# Fitting a nanobody to an exposed strand edge on a Rieske protein

An exposed β-strand edge poses a mixed chemical problem. Its backbone offers hydrogen bonds that demand precise alignment, while the side chains beside it need partners of suitable shape and polarity. At this site on a Rieske (2Fe-2S) protein from Myxococcia, leucines and a valine formed a hydrophobic patch on the strands, and nearby loops carried an aspartate and arginines.

Target sequence: MAHLDVTDLTPPQPRRQFLCTFGALAGTAALAPLAGCEVSDLHTPKPAAGLTLNFDVASNDFKALAVVGGKAKVALGGQDILLVRASKTEVFAMTNACAHQACPLDSVGNWSEKDGVLTCGCHSAKFSKDGKIVAQPINGGTIAKPPQTFKVTFDGTKGTVTT

Starting nanobody (VHH): QVQLQESGGGLVQAGGSLRLSCAASGRTSSIKETGWFRQAPGKEREFVAAVNWSGSTTYYADSVKGRFTISRDNAKNTVFLQMNSLKPEDTAVYYCAGAREVRYDPDPELYDYWGKGTQVTVSS

In silico complex, binder last:
């Protein structure tokens, strides 16, 4: 009885993969869920909004944040968010993909507490903790739009990030 | 395979509290994230809260933050939703859902297992 679609949820259909892009459905034709493609991935990406995640720097998932300059990535609401321990009292959050060409800042970003900037290791773009572009990349074009940032609370050990 | 069973729903006055439980049975090690969703009449199902398999990371919809707390007892394969300061707007059928991967994503399509739901009614 548990018929499920997205709102009612349709589990058996292996969320995996529908075939849809219109045509890959050769297999189970008649009974097949026609790609009905209106169906093609009824999963529509929703903006990641209205979620608050609690983090604790003592936990395995976030222990990198226990050290100033430490970084963690969290996928919240379908988007990758970078968290950075900016100082003993602050953590900040921004989109993990570098605003230049999407290099993963959790891997290639370096925070300097002294200078107050996060440097992307791919092309040396620099960002402040509030997402301002402090220096443009040294090649590969310029960044037109600063990265999105997210509200963070932090008490020195535990915090929240809100989308 | 995996079955989820909710309990703890009922009728409560505004300002009151309820605690929902979600007991998992079967191949419970496949569940890496457990969440609560709710659906009020005439509305779409909405995300409430979720917790990862170890209990170390939780996340909440803004509408319930500060009032609801999700937690888990791994020895009992049970996840709880403590609901405090209830409002009439919290009236809904509450569903427990389990996912085979931790994603921190409120999209119900990403949840693989579902309970049958328990009714919560908050009266003024």
């Amino acid at each position: 009885m548990a018929h499920l679609d997205v709102t009612d949820l349709t589990p058996p259909q292996p969320r995996r993969q529908f075939l849809c892009t219109f045509g890959a459905l050769a297999g189970t034709a008649a009974l097949a869920p026609l790609a009905g493609c209106e169906v093609s991935d009824l999963h529509t990406p929703k903006p990641a909004a209205g979620l608050t995640l609690n983090f604790d720097v003592a936990s395995n998932d976030f222990k990198a944040l226990a050290v100033v300059g430490g970084k963690a990535k969290v996928a919240l609401g379908g988007q990758d968010i970078l968290l950075v321990r900016a100082s003993k009292t602050e953590v900040f959050a921004m989109t993990n993909a570098c605003a230049h060409q999407a290099c993963p800042l959790d891997s290639v970003g370096n925070w300097s507490e002294k200078d107050g900037v996060l440097t992307c290791g791919c092309h040396s773009a620099k960002f402040s903790k509030d997402g301002k572009i402090v220096a443009q990349p040294i090649n590969g074009g310029t960044i037109a739009k600063p990265p999105q940032t997210f509200k963070v609370t932090f008490d020195g050990t535990k915090g929240t990030v809100t989308t | 395979q995996v079955q989820l069973q909710e309990s703890g729903g009922g009728l409560v006055q505004a300002g009151g509290s309820l605690r929902l439980s979600c007991a998992a049975s079967g191949r419970t090690s496949s569940i890496k994230e457990t969440g609560w969703f709710r659906q009020a009449p005439g509305k779409e199902r909405e995300f409430v809260a979720a917790v990862n398999w170890s209990g170390s990371t939780t996340y909440y919809a803004d509408s319930v933050k500060g009032r609801f707390t999700i937690s888990r007892d791994n020895a009992k394969n049970t996840v709880f939703l403590q609901m405090n300061s209830l409002k009439p707007e919290d009236t809904a059928v509450y569903y427990c859902a389990g996912a085979r991967e931790v994603r921190y994503d409120p999209d119900p399509e990403l949840y693989d297992y579902w309970g049958k739901g328990t009714q919560v009614t908050v009266s003024s």

Residues are numbered sequentially along each chain, not by an antibody scheme. All structures and binding outcomes here were computed predictions, and none was measured in an experiment.

In the starting model, binder T58, Y60 and D62 paired backbone to backbone with target N54, T52 and G50. Binder T57 and Y59 in CDR2, Y104 and P106 in CDR3, and framework F47 covered the hydrophobic patch. Each step edited the best design so far, called the incumbent, and was compared with it.

## Step 1: D107W/D112Y

The CDR3 edits D107W/D112Y came out behind the starting design in the prediction. Binder D107 had rested against target H43 and hydrogen-bonded to it, while binder D112 had formed a salt bridge with target R15. With bulky aromatics in their place, the nanobody could not be positioned reliably. Losing those polar contacts may have been the cost, though neither edit was tested alone.

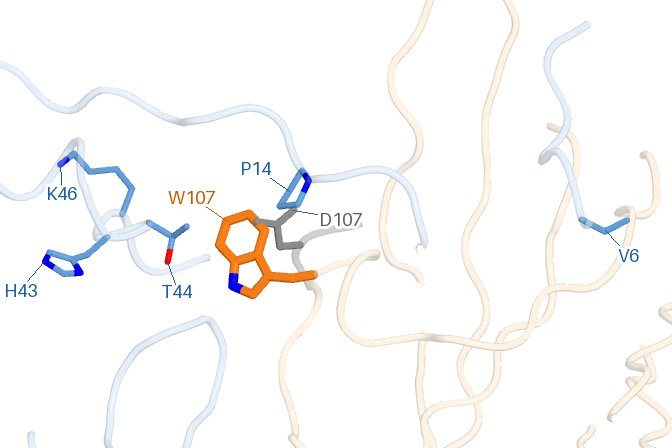
D107W is shown near target P14, H43 and K46, with the old side chain gray, the new one orange and target residues blue. Here and below, any dashes link polar atoms that lie close in one sampled model; a bond that most other predictions lack is treated as absent in the text.

## Step 2: Y104F/P108Q

Y104F/P108Q, also in CDR3, fell behind the incumbent. Binder Y104 had lain across target L53, V74, A75 and L76, hydrogen-bonding to D61 and pairing its backbone with G77. Binder P108 had touched target L9.

The variant gave no trustworthy pose. Phenylalanine keeps the ring but lacks the hydroxyl, and glutamine releases proline's restraint on the backbone, so either edit could have unsettled the loop.

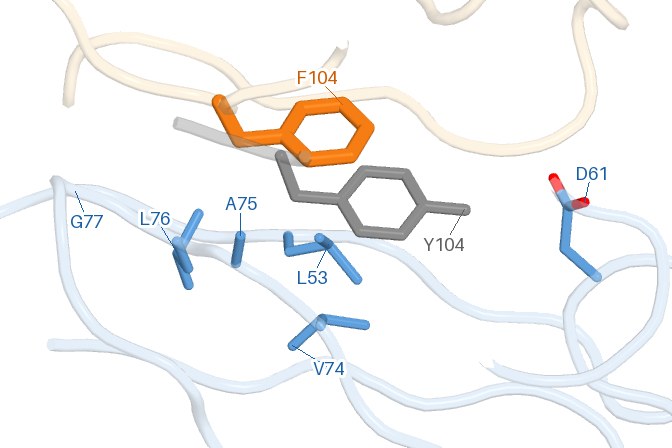
Y104F is shown among target L53, D61, V74, A75, L76 and G77.

## Step 3: D105S/E109D

The prediction put D105S/E109D behind. In CDR3, binder D105 had sat against target G77 and hydrogen-bonded to the backbone of G78, while binder E109 had contacted target H43 through packing and a hydrogen bond. The variant's placement was too uncertain to read new contacts. Both edits shortened a polar side chain, which may have left a partner out of reach.

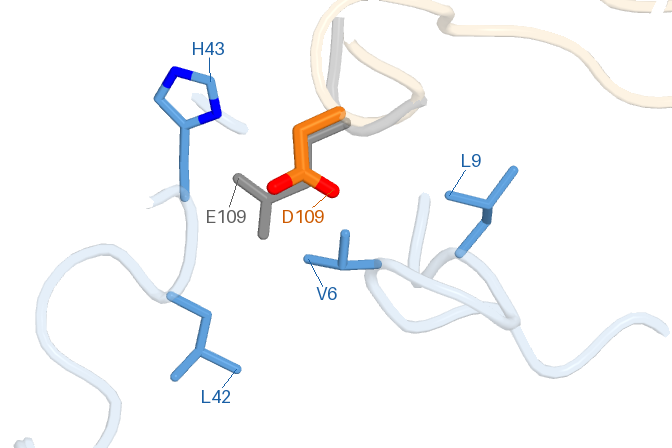
E109D is laid onto the earlier design's pose, near target V6, L9, L42 and H43.

## Step 4: P108R

On its own, P108R trailed the incumbent. The binder's proline had offered target L9 a compact, nonpolar surface, and no convincing complex emerged without it. A long, charged arginine was plausibly a poor partner for leucine, and it may also have loosened CDR3.

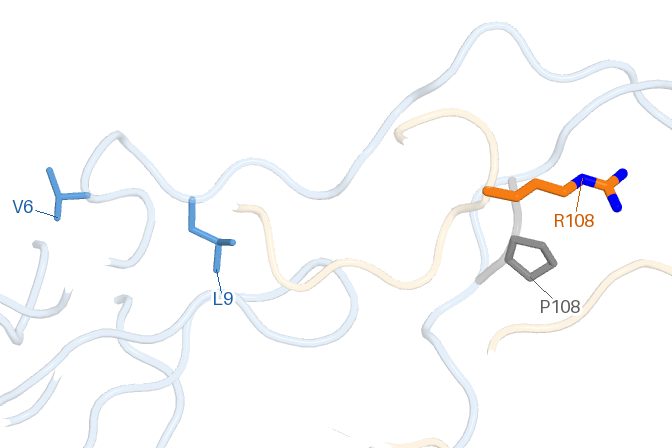
P108R is shown beside target V6 and L9.

## Step 5: Y104N/P108F

Y104N/P108F came out behind, with no dependable binding geometry. Asparagine is small and polar, so it probably could not replace the binder tyrosine's coverage of target L53, V74, A75 and L76. Phenylalanine preserved nonpolar character where the binder's proline had met target L9, but changed both bulk and backbone freedom. Their effects could not be separated.

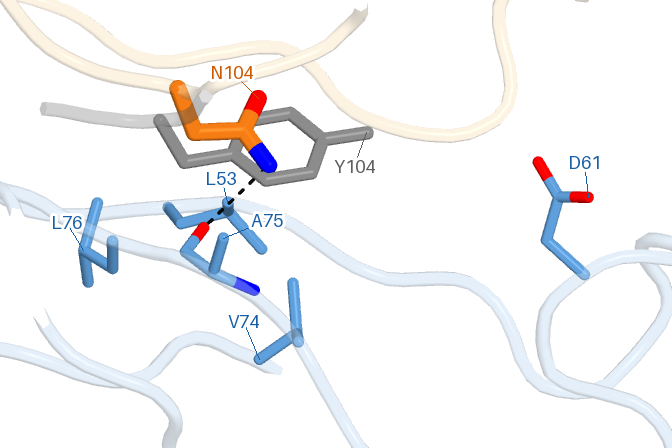
Y104N is shown with target L53, D61, V74, A75 and L76.

## Step 6: Y59F

The CDR2 edit Y59F finished behind in the prediction. Binder Y59 had pressed against target L53 and L76, which should also suit phenylalanine, yet the variant had no reliable pose. The contacts did not explain this, since the tyrosine hydroxyl had no identified hydrogen bond to the target. The side chain's size or partial polarity may have mattered.

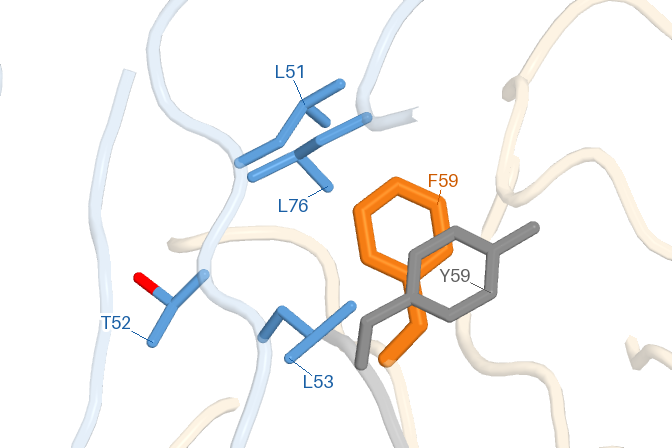
Y59F is shown beside target L51, T52, L53 and L76.

## Step 7: T57K/R100N

The incumbent stayed ahead of T57K/R100N. Binder T57 had nestled against target L53 and F62 while hydrogen-bonding to D61. Binder R100, in CDR3, had been close to the like charge of target R15.

In principle, asparagine would relieve that repulsion and lysine could pair with the aspartate, but the model was too uncertain to show either. Lysine may have fitted poorly where the short threonine had been.

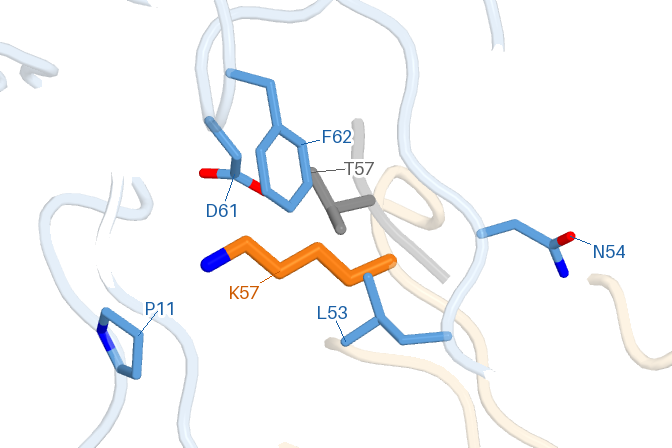
T57K is shown near target L53, N54, D61 and F62.

## Step 8: T57V/R100K

T57V/R100K also landed behind, and its contacts could not be established. Valine has nearly the shape of threonine but cannot make its side-chain hydrogen bond to target D61. Lysine retained the positive charge that had lain near target R15. The missing hydroxyl was one possible cause, although the paired edit prevented a firm assignment.

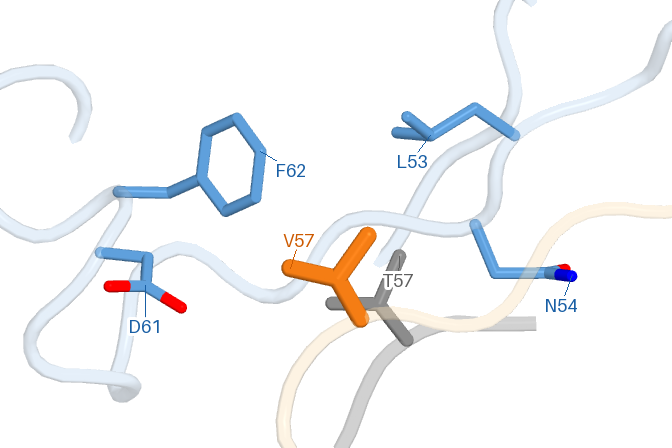
T57V is shown with target L53, N54, D61 and F62.

## Step 9: Y59R

With Y59R, the design came out behind. The binder lost the aromatic ring that had covered target L53 and L76, and the prediction settled on no clear arrangement. A reasonable inference is that these leucines favored a broad ring over a flexible side chain whose charge is costly to bury.

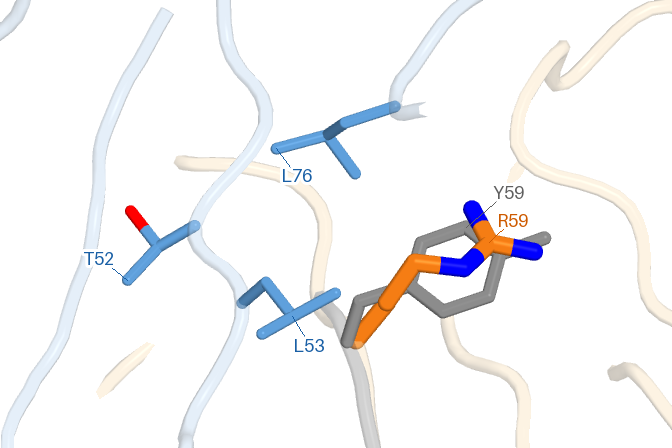
Y59R is laid onto the earlier design's pose, beside target T52, L53 and L76.

## Step 10: T57M

The single edit T57M placed behind the incumbent. Methionine could in principle pack against target L53 and F62, but it is longer than threonine and lacks the hydroxyl that had reached target D61. No credible pose resulted. Together with the lysine and valine variants, this suggested that a small, polar residue suited binder position 57.

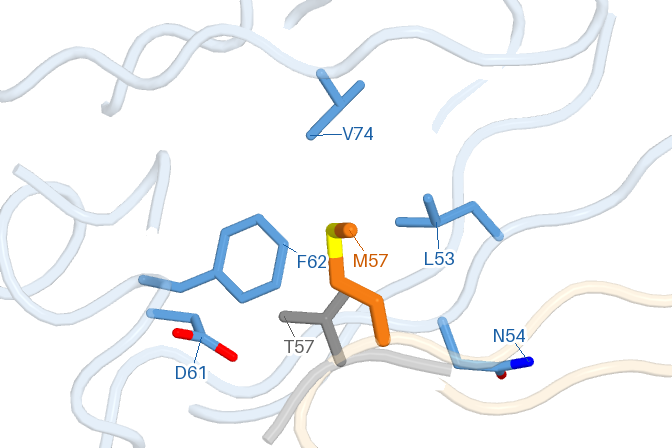
T57M is shown among target L53, N54, D61, F62 and V74.

## Step 11: P106S

P106S came out about level with the incumbent and was not carried forward. Serine at this CDR3 position still touched target L51, as proline had. The pose shifted, and binder Y104 lost its contact with target A75. The position apparently tolerated another small residue without benefiting from it.

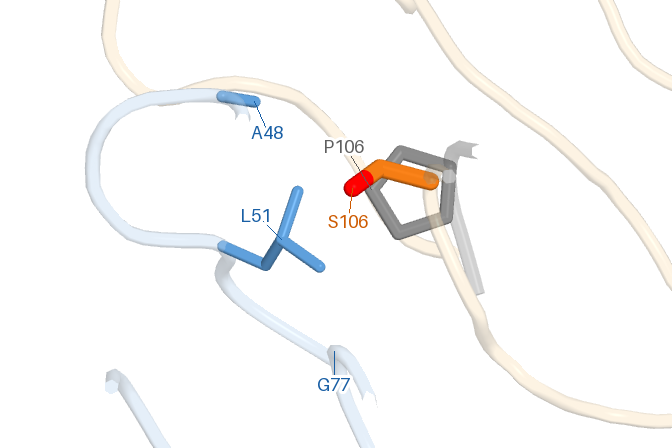
P106S is shown near target A48, L51 and G77.

## Step 12: Y104I

Y104I dropped behind in the prediction. Isoleucine is hydrophobic, but its short, branched shape differs from the flat binder ring that had spanned target L53, V74, A75 and L76, and it has no hydroxyl to offer target D61. The complex was not modelled with confidence. Hydrophobicity alone seemed insufficient here.

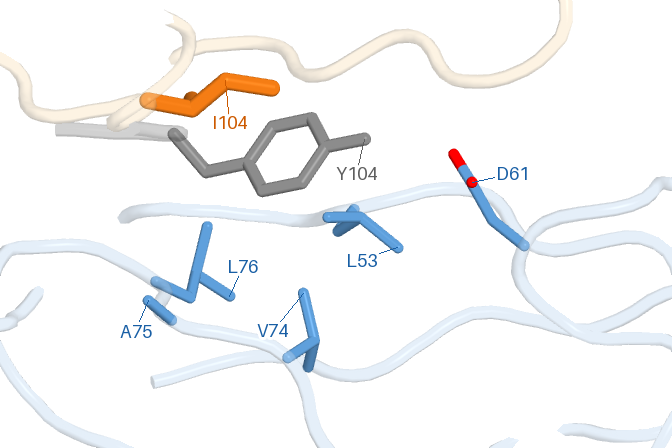
Y104I is laid onto the earlier design's pose, among target L53, D61, V74, A75 and L76.

## Step 13: S56G

The CDR2 edit S56G came out far ahead in the prediction and became the incumbent. Binder S56 had only grazed target S59 and D61, and the glycine made no persistent target contact. The pose shifted, and binder D105 lost its hydrogen bond to the backbone of target G78.

These contacts did not account for the gain. Glycine can adopt backbone angles that are unfavorable for other residues, so it may have let CDR2 turn more comfortably beside the target strand.

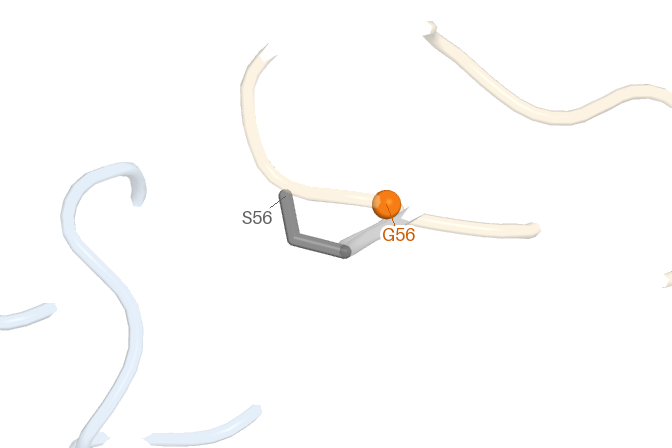
S56G is shown with the old binder laid onto the new pose and no target residue close enough to draw.

## Step 14: G55A/Y59W

Added to S56G, the CDR2 edits G55A/Y59W moved the design far ahead of the incumbent, and both were kept. Binder G55 had scarcely reached target S59 and D61, whereas alanine packed against D61. Binder W59 retained the tyrosine's contacts with target L53 and L76 and extended to L51.

As the pose shifted, binder T57 lost its hydrogen bond to target D61 and its contact with F62, and binder D105 left target G77. Broader leucine coverage and the added methyl group may have outweighed these losses, but neither edit could be credited alone.

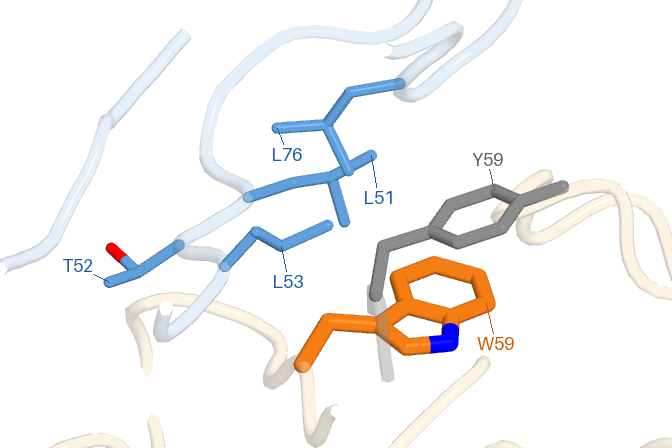
Y59W is shown against target L51, T52, L53 and L76.

## Step 15: A55M/R103T

A55M/R103T fell far behind the incumbent and was discarded. Binder A55 had fitted against target D61, while binder R103 in CDR3 had only brushed target A75. The variant could not be placed with any assurance. Methionine may have crowded the CDR2 turn, or threonine may have disturbed the loop next to binder Y104.

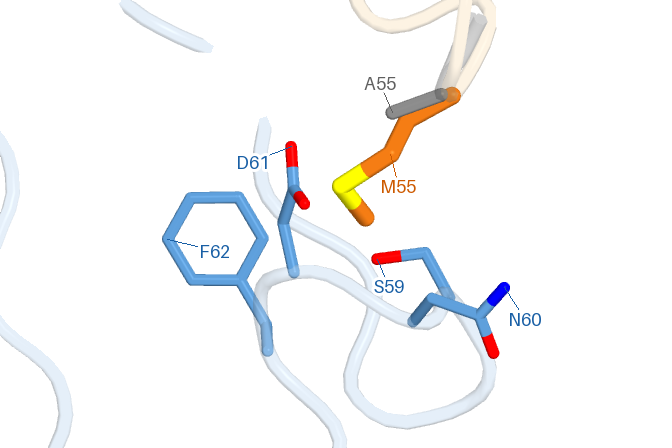
A55M is laid onto the earlier design's pose, near target S59, N60, D61 and F62.

## The resulting design and what the target favored

The best design was S56G/G55A/Y59W, from step 14. It came out far ahead of the start, with a moderately confident predicted interface.

Final sequence: QVQLQESGGGLVQAGGSLRLSCAASGRTSSIKETGWFRQAPGKEREFVAAVNWSAGTTWYADSVKGRFTISRDNAKNTVFLQMNSLKPEDTAVYYCAGAREVRYDPDPELYDYWGKGTQVTVSS

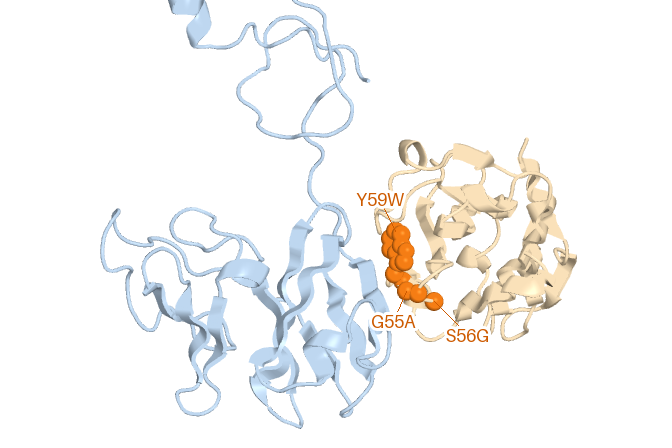
The whole final complex is shown with the target pale blue, the binder pale orange and the side chains that differ from the start as orange spheres.

The predictions favored a binder that paired with the strand edge and covered the adjoining hydrophobic patch. Binder T58, Y60 and D62 supplied the backbone pairing with target N54, T52 and G50, supported by binder K65 against target T52. Binder F47, W59 and Y104 spread aromatic surface over the target's leucines, with the compact P106 alongside. At the rim of the final model, the binder's acidic D107 formed a salt bridge with target R15.

In CDR2, the favored combination was a small alanine at 55, glycine at 56, threonine at 57 and a broad tryptophan at 59. Glycine 56 was the only gain isolated by a single edit. In CDR3, the predictions favored keeping Y104 and P108, since every variant replacing either came out behind.

The choices to avoid in the binder were long side chains at 57, phenylalanine or arginine at 59, and nonaromatic residues at 104. Bulk at 55 and changes to the CDR3 acids also looked unfavorable, although that evidence came only from paired edits.